# Helical minibinder contacts on a DUF4376 domain

The surface covered by the binder was a long, mostly helical face of a DUF4376 domain-containing protein from an uncultured Paraglaciecola species. A tyrosine from a strand and an aspartate from a loop lay at one end, alanines and leucines filled much of the middle, and the far end was more polar. The starting design, an 82-residue minibinder, laid two helices along this face.

Target sequence: QKILELQAAYAAEIYANIDYDSKTWVADELAQEILAKVLSPGSVPLTQHWRDATETNYTVTHIYLQGLALAILTRNAPAEANLNSKVTLVNSATTEEAVNAITY

Starting binder: SRLIEQMERLIRLNDEQFSRIIKQSEELLEEAKSEGEDSESIVKTIERQLSKMKKIKKEFKKSNQKLLKEAKEEAERLRKEQ

In silico complex, binder last:
């Protein structure tokens, strides 16, 4: 139960919209999958079109999208570290009171 | 104890991951500056992200090392009570 709550909070954080270059971008699971495909080895490094959270399309470079991916990683890596720490504490707790005190 | 070992492992793995992200960010920053795609906005954005990640790494390490110290002190107290 507590672990599911922690995982839900984690998901809410890592799939939230993200600010990058003074724009707000959709960064849900699908958007991150598409970004990974565009940046994968073997992809053609052409001018790309990318949509922000307001549905506006921008012509962007490969380096620009690499920066967006790093912004997402800069948010998501600490979030994963937090989740793993909290799950470790839940798994080590011996009382319901100790479990209930653990929050994301 | 098992908790202390798990905490030590997580601290080490997180520090390594944050260091890799910092390195990737530094490499991208240099690429952005050198390839003529450098705009002041993009370079500044990457520089701000790099600074943020370095701060996060430092704060995570400090916070987790404090928690680890407290866990070790509690484990030592319990051992002496036996």
């Amino acid at each position: 139960q507590k672990i599911l709550e922690l995982q839900a909070a984690y998901a809410a954080e890592i799939y939230a919209n993200i600010d990058y270059d003074s724009k707000t971008w959709v960064a849900d699971e699908l958007a991150q999958e598409i970004l990974a495909k565009v940046l994968s080895p073997g992809s053609v490094p052409l001018t790309q079109h990318w949509r922000d959270a307001t549905e506006t399309n921008y012509t962007v470079t490969h380096i620009y999208l690499q920066g967006l991916a790093l912004a997402i990683l800069t948010r998501n890596a600490p979030a994963e570290a937090n989740l793993n720490s909290k799950v470790t504490l839940v798994n080590s707790a011996t009382t319901e009171e100790a479990v209930n005190a653990i929050t994301y | 104890s098992r908790l202390i070992e798990q905490m030590e492992r997580l601290i080490r793995l997180n520090d390594e991951q944050f260091s890799r992200i910092i390195k990737q960010s530094e490499e991208l920053l240099e690429e952005a500056k050198s390839e003529g795609e450098d705009s002041e906005s993009i370079v500044k954005t990457i520089e701000r992200q790099l600074s943020k990640m370095k701060k996060i790494k430092k704060e995570f390490k400090k916070s987790n090392q404090k928690l680890l110290k407290e866990a070790k002190e509690e484990a030592e107290r319990l051992r002496k009570e036996q």

All structures here were modelled, and every verdict on binding was a prediction drawn from the modelled interface, with nothing measured. In each round, a script mutated the parent sequence, meaning the best design up to that point, and the variant was compared with it. Mutations always refer to the binder.

## The middle of the face and the loop between the helices

Round 1 introduced p.Phe18Trp, and predicted affinity decreased sharply. In the parent sequence, Phe18 on the first helix had rested against target Ala77 and Pro78, whereas the variant could not be placed on the target with confidence. Alanine and proline offer a firm surface with little give, so the larger indole ring may not have fitted between the helices. Phe18 was retained.

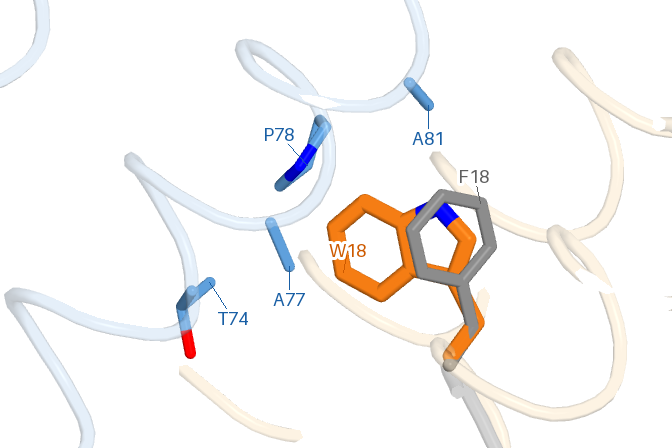
The mutation p.Phe18Trp near target Ala77 and Pro78, with the variant laid onto the earlier pose, the old side chain in gray, the new one in orange and target residues in blue. Each close-up shows one of several predicted models, with close polar atoms joined by dashes; the description keeps to bonds found in a majority of the models.

Round 2 combined p.Ser25Thr, p.Glu35Leu, p.Glu37Phe and p.Met53Arg, a set computed to be strongly unfavorable. Binder Ser25 had grazed target Leu70, Glu35 had lain against Ile63, and Met53 had covered Thr74, while Glu37 in the loop had no stable contact. No reliable pose emerged. A charged arginine in place of a nonpolar methionine was a plausible cause, but it was not tested alone. The set was discarded.

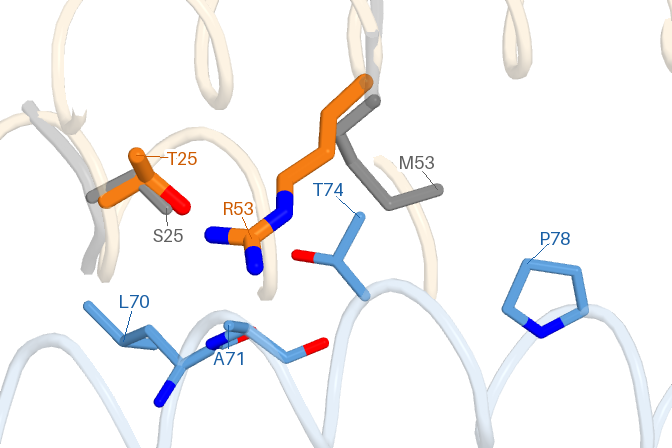
The mutations p.Met53Arg and p.Ser25Thr near target Leu70, Ala71 and Thr74, with the variant laid onto the earlier pose.

In round 3, p.Leu28Ser, p.Glu37Tyr, p.Thr45Lys and p.Met53His together brought a large decrease in predicted affinity. Binder Leu28 had sat on target Gln66 and Leu70, Thr45 on Tyr20, and Met53 on Thr74. The binder now shifted: its Ser28, Lys45 and His53 only brushed target Ser85, Thr88 and Ala81, respectively, and Tyr37 met Leu89 and Ser92. Binder Gln6, Gln17 and Glu31 also lost their packing. Making the binding face more polar probably weakened its hold on the original site, and the variant was dropped.

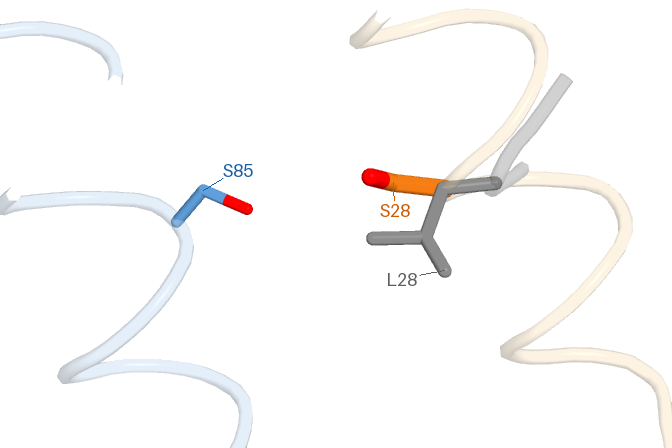
The mutation p.Leu28Ser near target Ser85, with the old binder laid onto the new pose.

The round 4 mutations, p.Leu28Gly, p.Ala32Arg, p.Glu35Pro and p.Glu37Lys, were computed to be highly unfavorable. They fell at the end of the first helix and in the loop, where binder Leu28 had covered target Gln66 and Leu70, and Ala32 and Glu35 had faced Ile63. The modelled pose became uncertain. Glycine removes a packing side chain, and both glycine and proline tend to destabilize helices, so shape and contact may both have suffered. None was kept.

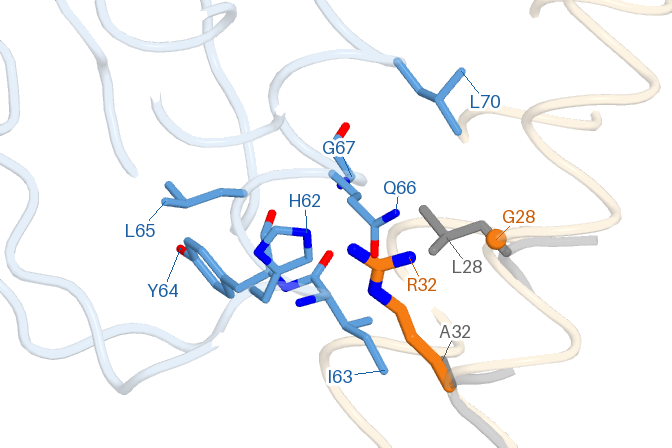
The mutations p.Leu28Gly and p.Ala32Arg near target Ile63, Gln66 and Leu70, with the variant laid onto the earlier pose.

Round 5 tried p.Leu10Ile, p.Glu37Trp, p.Ile42Met and p.Phe60Met, and predicted affinity fell steeply. Binder Leu10, Ile42 and Phe60 had contacted target Asn84, Tyr64 and Ala81, respectively, but the variant had no dependable pose. All three replacements remained hydrophobic, suggesting that shape mattered too, although the new loop tryptophan could also have been responsible. The parent sequence stood.

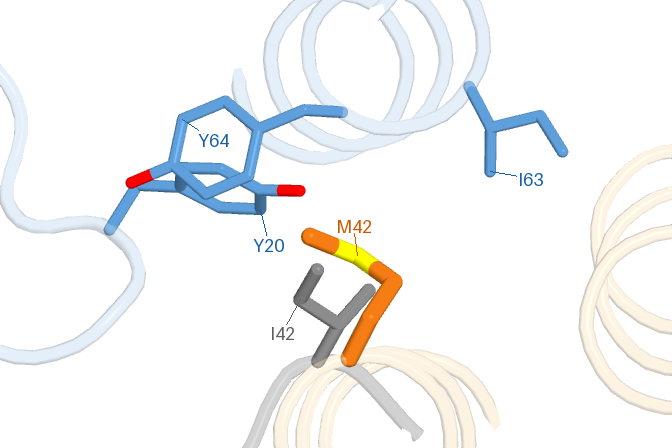
The mutation p.Ile42Met near target Tyr20, Ile63 and Tyr64.

## The patch around target Tyr20 and Leu70

With p.Gln49Leu in round 6, predicted affinity increased. Gln49 on the binder's second helix had lain against target Tyr20 and Ala71, and the leucine packed against Leu70 and Ala71. A glutamine amide among nonpolar groups gives up water without necessarily finding a hydrogen-bond partner. Leucine probably avoided that cost while covering the target's own leucine. This variant became the parent sequence.

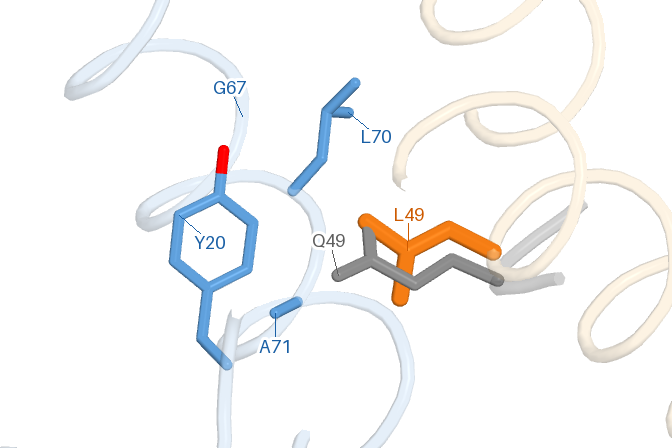
The mutation p.Gln49Leu among target Tyr20, Gly67, Leu70 and Ala71.

Round 7 added p.Ser25Ala, p.Leu28Trp, p.Thr45Asn and p.Leu67Gln, which together were computed to be favorable. Binder Ala25 settled against target Leu70, which serine had only skimmed. Trp28 kept the leucine's contacts with target Gln66 and Leu70 and extended to Ala69. Asn45 stayed on target Tyr20 and formed a hydrogen bond to Asp21, while binder Ser41 lost its bond to that aspartate. Binder position 67 had no lasting target contact before or after.

Elsewhere, binder Leu49 reached target Tyr20, Gln17 formed a hydrogen bond to Glu80, and Glu31 exchanged packing on Ile63 for a hydrogen bond to Gln66. Fuller nonpolar coverage around target Leu70 was a reasonable explanation, but no one mutation could be credited. All four entered the parent sequence.

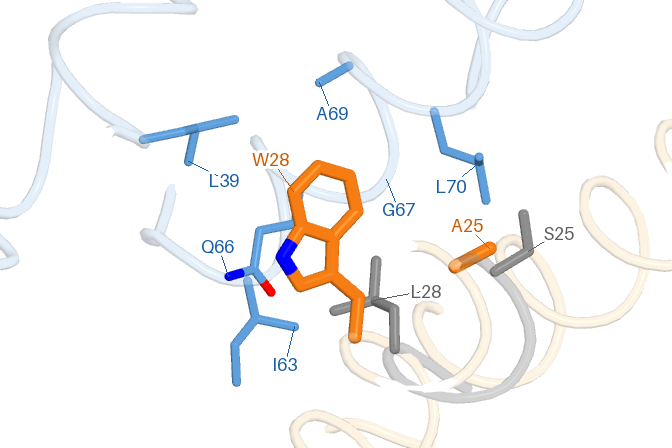
The mutations p.Leu28Trp and p.Ser25Ala near target Gln66, Ala69 and Leu70.

Round 8 made p.Trp28Leu, p.Ser39Gly, p.Ile42Val and p.Asn45Ser, leaving predicted affinity essentially unchanged. Binder Leu28 gave up target Ala69 and Leu70 but touched Ile63 and Gln66. Val42 kept the isoleucine's contacts with target Ile63 and Tyr64, Ser45 remained on Tyr20 without bonding to Asp21, and loop position 39 stayed clear of the target. The hydrogen bonds from binder Gln17 and Glu31 disappeared, while Glu31 and Ala32 closed onto target Ile63. That packing may have offset the losses, and neither Trp28 nor Asn45 appeared indispensable. The parent sequence was retained.

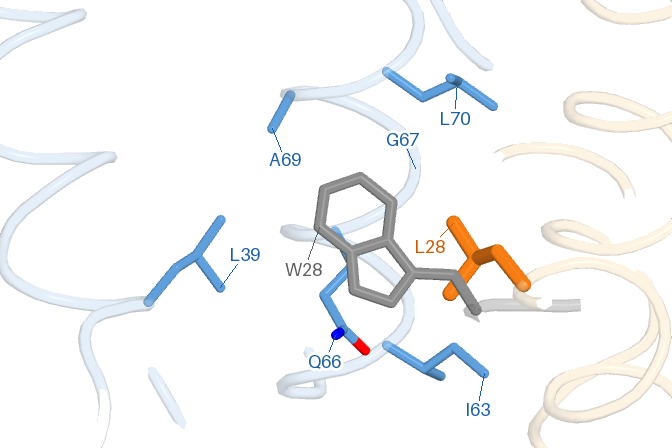
The mutation p.Trp28Leu near target Ile63, Gln66, Ala69 and Leu70.

In round 9, p.Ala25Leu was computed to be unfavorable. The leucine still met target Leu70, and binder Asn45 gained packing against Asp21. However, binder Trp28 left target Ala69, and the Gln17 and Glu31 hydrogen bonds were lost. Similar losses had been tolerated in round 8, so the likelier problem was the bulk of leucine, which may have propped the helix away from the target. Ala25 stayed.

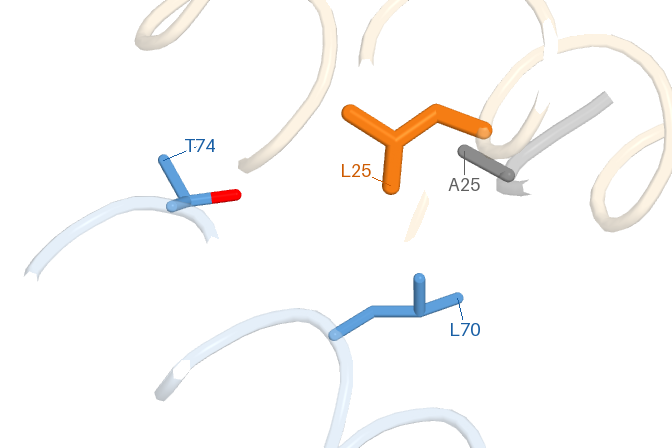
The mutation p.Ala25Leu beside target Leu70 and Thr74.

Round 10 tested p.Ala25Ile, and predicted affinity decreased. Isoleucine also contacted target Leu70 and cost the same interactions of binder Gln17, Trp28 and Glu31. New packing of binder Glu31 and Ala32 on target Ile63, and of Asn45 on Asp21, did not compensate. Two differently branched side chains giving the same result pointed to limited room at position 25, and alanine was again kept.

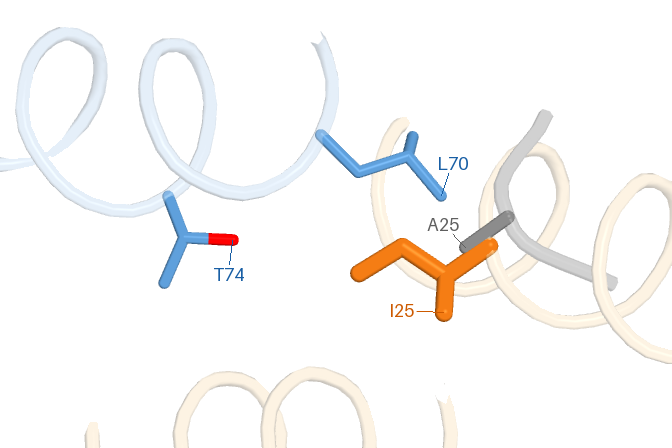
The mutation p.Ala25Ile beside target Leu70 and Thr74.

## The stretch from target Leu73 to Ser92

Round 11 brought together p.Leu3Phe, p.Ala32Leu, p.Leu50Met and p.Met53Ile, and predicted affinity decreased greatly. Binder Phe3 spread from target Ser92 onto Thr88 and Leu89, Leu32 pressed on Ile63 where alanine had hardly reached, and Ile53 remained on Thr74. Met50 lost the leucine's faint contact with target Leu70. Binder Gln17 gained packing on target Ala77, and Glu31 lost its hydrogen bond. These contacts did not explain so large a decline, and the set was rejected despite its broader packing.

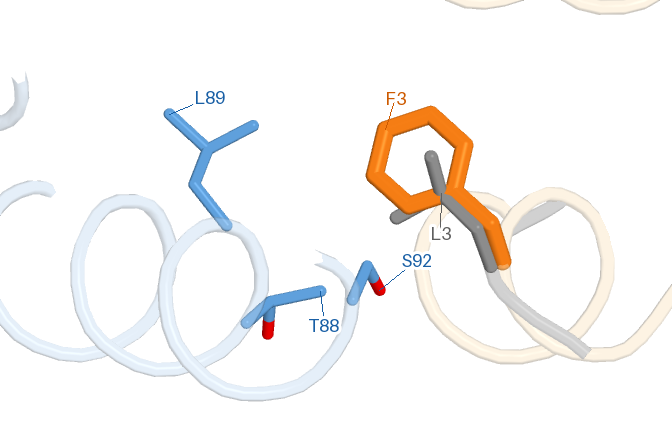
The mutation p.Leu3Phe near target Thr88, Leu89 and Ser92.

The mutation p.Asn14Asp in round 12 was computed to be about neutral. Aspartate lay against target Ala81 as asparagine had, and binder Gln17 picked up a contact with Ala77. The two side chains are nearly the same shape, and the added charge was apparently tolerated. Asn14 remained in the parent sequence.

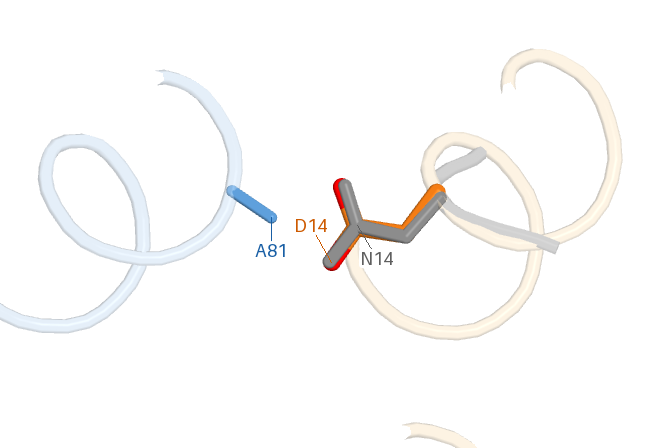
The mutation p.Asn14Asp opposite target Ala81.

For round 13, p.Ile21Leu, p.Asn45Gly, p.Leu49Ala and p.Met53Ile were jointly computed to be very unfavorable. Binder Ile21 had contacted target Leu73, Asn45 had engaged Tyr20 and Asp21, Leu49 had covered Tyr20, Leu70 and Ala71, and Met53 had rested on Thr74. No trustworthy pose remained. Trimming positions 45 and 49 probably hollowed out the second helix's contact surface, although the altered branching at 21 and 53 may have contributed. None was carried forward.

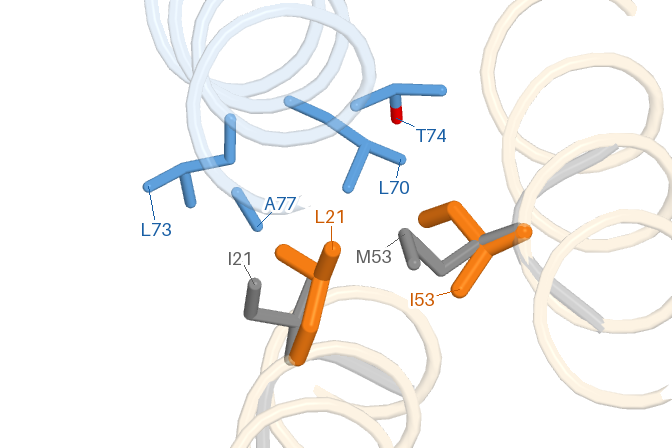
The mutations p.Ile21Leu and p.Met53Ile near target Leu70, Leu73, Thr74 and Ala77, with the variant laid onto the earlier pose.

Round 14 introduced p.Asn14Leu, with a large decrease in predicted affinity. Leucine packed against target Ala81 just as asparagine had, so the contacts offered no explanation. One possibility was that its forked methyl groups needed more room than the flat end of asparagine or aspartate. The mutation was discarded.

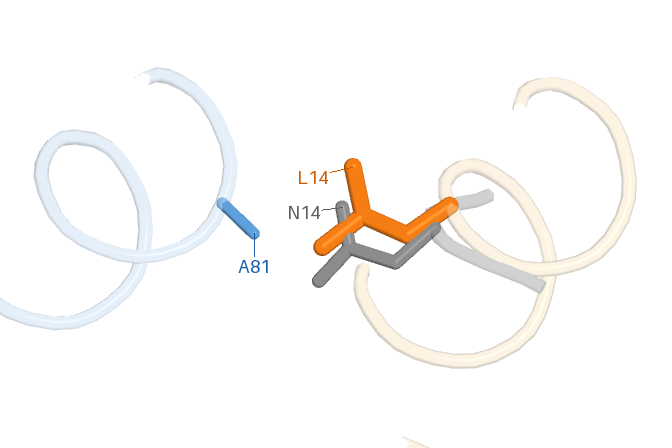
The mutation p.Asn14Leu opposite target Ala81.

In round 15, p.Asn14Ala left predicted affinity at about the same level. Alanine scarcely reached target Ala81, and binder Phe60 lost its contact with Pro78. With alanine, asparagine and aspartate all tolerated, position 14 seemed to contribute little while remaining sensitive to bulk. The parent sequence did not change.

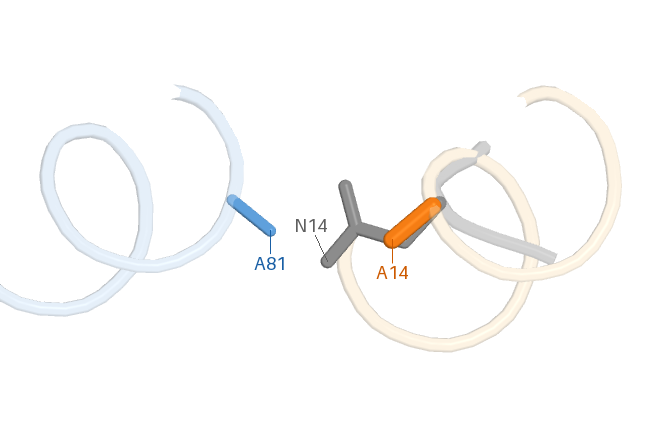
The mutation p.Asn14Ala opposite target Ala81.

## The edges of the site

Round 16 combined p.Glu35Gly, p.Ile42Thr, p.Asn45Ala and p.Lys52Asn, and predicted affinity dropped sharply. The binder adopted a different pose. Its positions 35 and 52, formerly on target Ile63 and Thr74, no longer made stable contact. Thr42 and Ala45 left the region of target Ile63, Tyr64 and Tyr20 and only grazed the polar stretch around Asn84. Since valine had been tolerated at position 42 in round 8, threonine's polarity was a suspect, though it was not isolated. The variant was set aside.

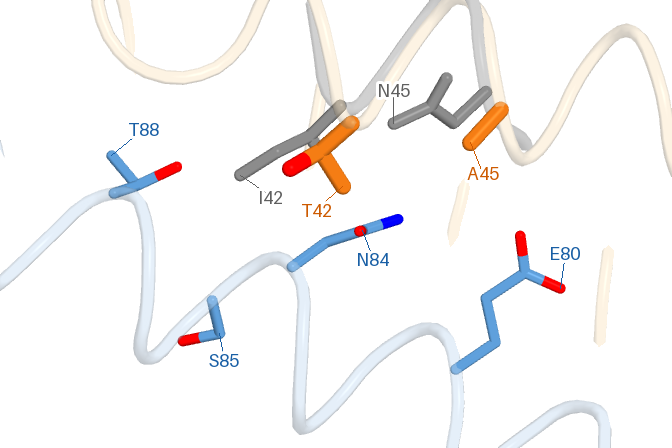
The mutations p.Ile42Thr and p.Asn45Ala near target Glu80, Asn84, Ser85 and Thr88, with the old binder laid onto the new pose.

The round 17 mutation, p.Glu31Gly, was computed to make little difference. It removed the hydrogen bond to target Gln66 and left no contact in its place. Hydrogen bonds at an interface edge compete with water, which may be why this one was expendable. Its loss alone was therefore unlikely to explain rounds 9 to 11. Glu31 was retained.

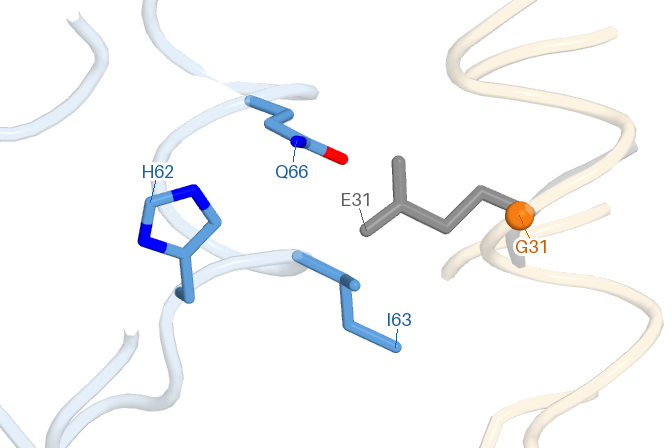
The mutation p.Glu31Gly near target His62, Ile63 and Gln66.

Round 18 applied p.Leu3Trp, p.Ala25Trp, p.Lys52Ser and p.Met53His, a combination computed to be strongly unfavorable. Binder Leu3 had touched target Ser92, Ala25 had fitted against Leu70, and Lys52 and Met53 had flanked Thr74. The variant yielded no credible pose. Crowding by tryptophan at position 25 would agree with rounds 9 and 10, but the other mutations could have shared the blame. The set was not adopted.

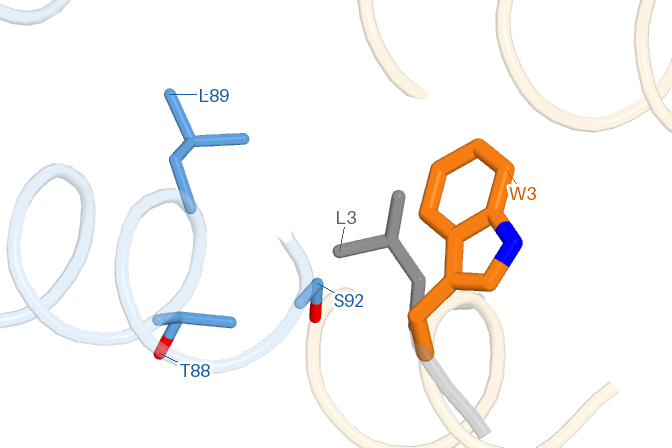
The mutation p.Leu3Trp near target Thr88, Leu89 and Ser92, with the variant laid onto the earlier pose.

## The interface as a whole

The best design overall came from round 7 and carried p.Ser25Ala, p.Leu28Trp, p.Thr45Asn, p.Gln49Leu and p.Leu67Gln. Its predicted affinity exceeded that of the starting design, and its interface was modelled with confidence.

Final binder: SRLIEQMERLIRLNDEQFSRIIKQAEEWLEEAKSEGEDSESIVKNIERLLSKMKKIKKEFKKSNQKQLKEAKEEAERLRKEQ

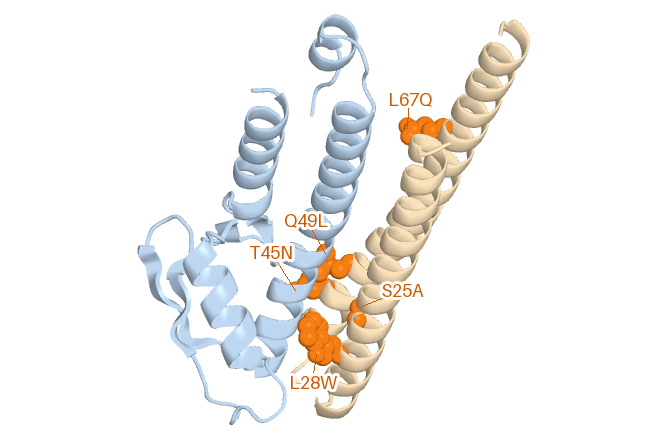
The whole final complex, with the target in pale blue, the binder in pale orange and side chains that differ from the start as orange spheres.

The predictions favored a close nonpolar fit around target Leu70. That meant leucine at binder position 49, the only improvement shown by a single mutation, a small alanine at 25, and tryptophan or leucine at 28. Further along, they favored phenylalanine over tryptophan at binder position 18, against target Ala77 and Pro78, and a compact residue at 14, opposite Ala81.

Binder Ile21 on target Leu73, a nonpolar residue at 42 on Ile63 and Tyr64, Met53 on Thr74, and Phe60 on Pro78 and Ala81 completed the main packing. Every variant that replaced Met53 was computed to be far worse, though other mutations always accompanied it. At the edges, the predictions tolerated asparagine or serine at binder position 45, beside target Tyr20, and did not require the hydrogen bond to Gln66. They argued against added bulk at binder positions 14, 18 and 25, and against stripping several packing side chains or making them polar at once.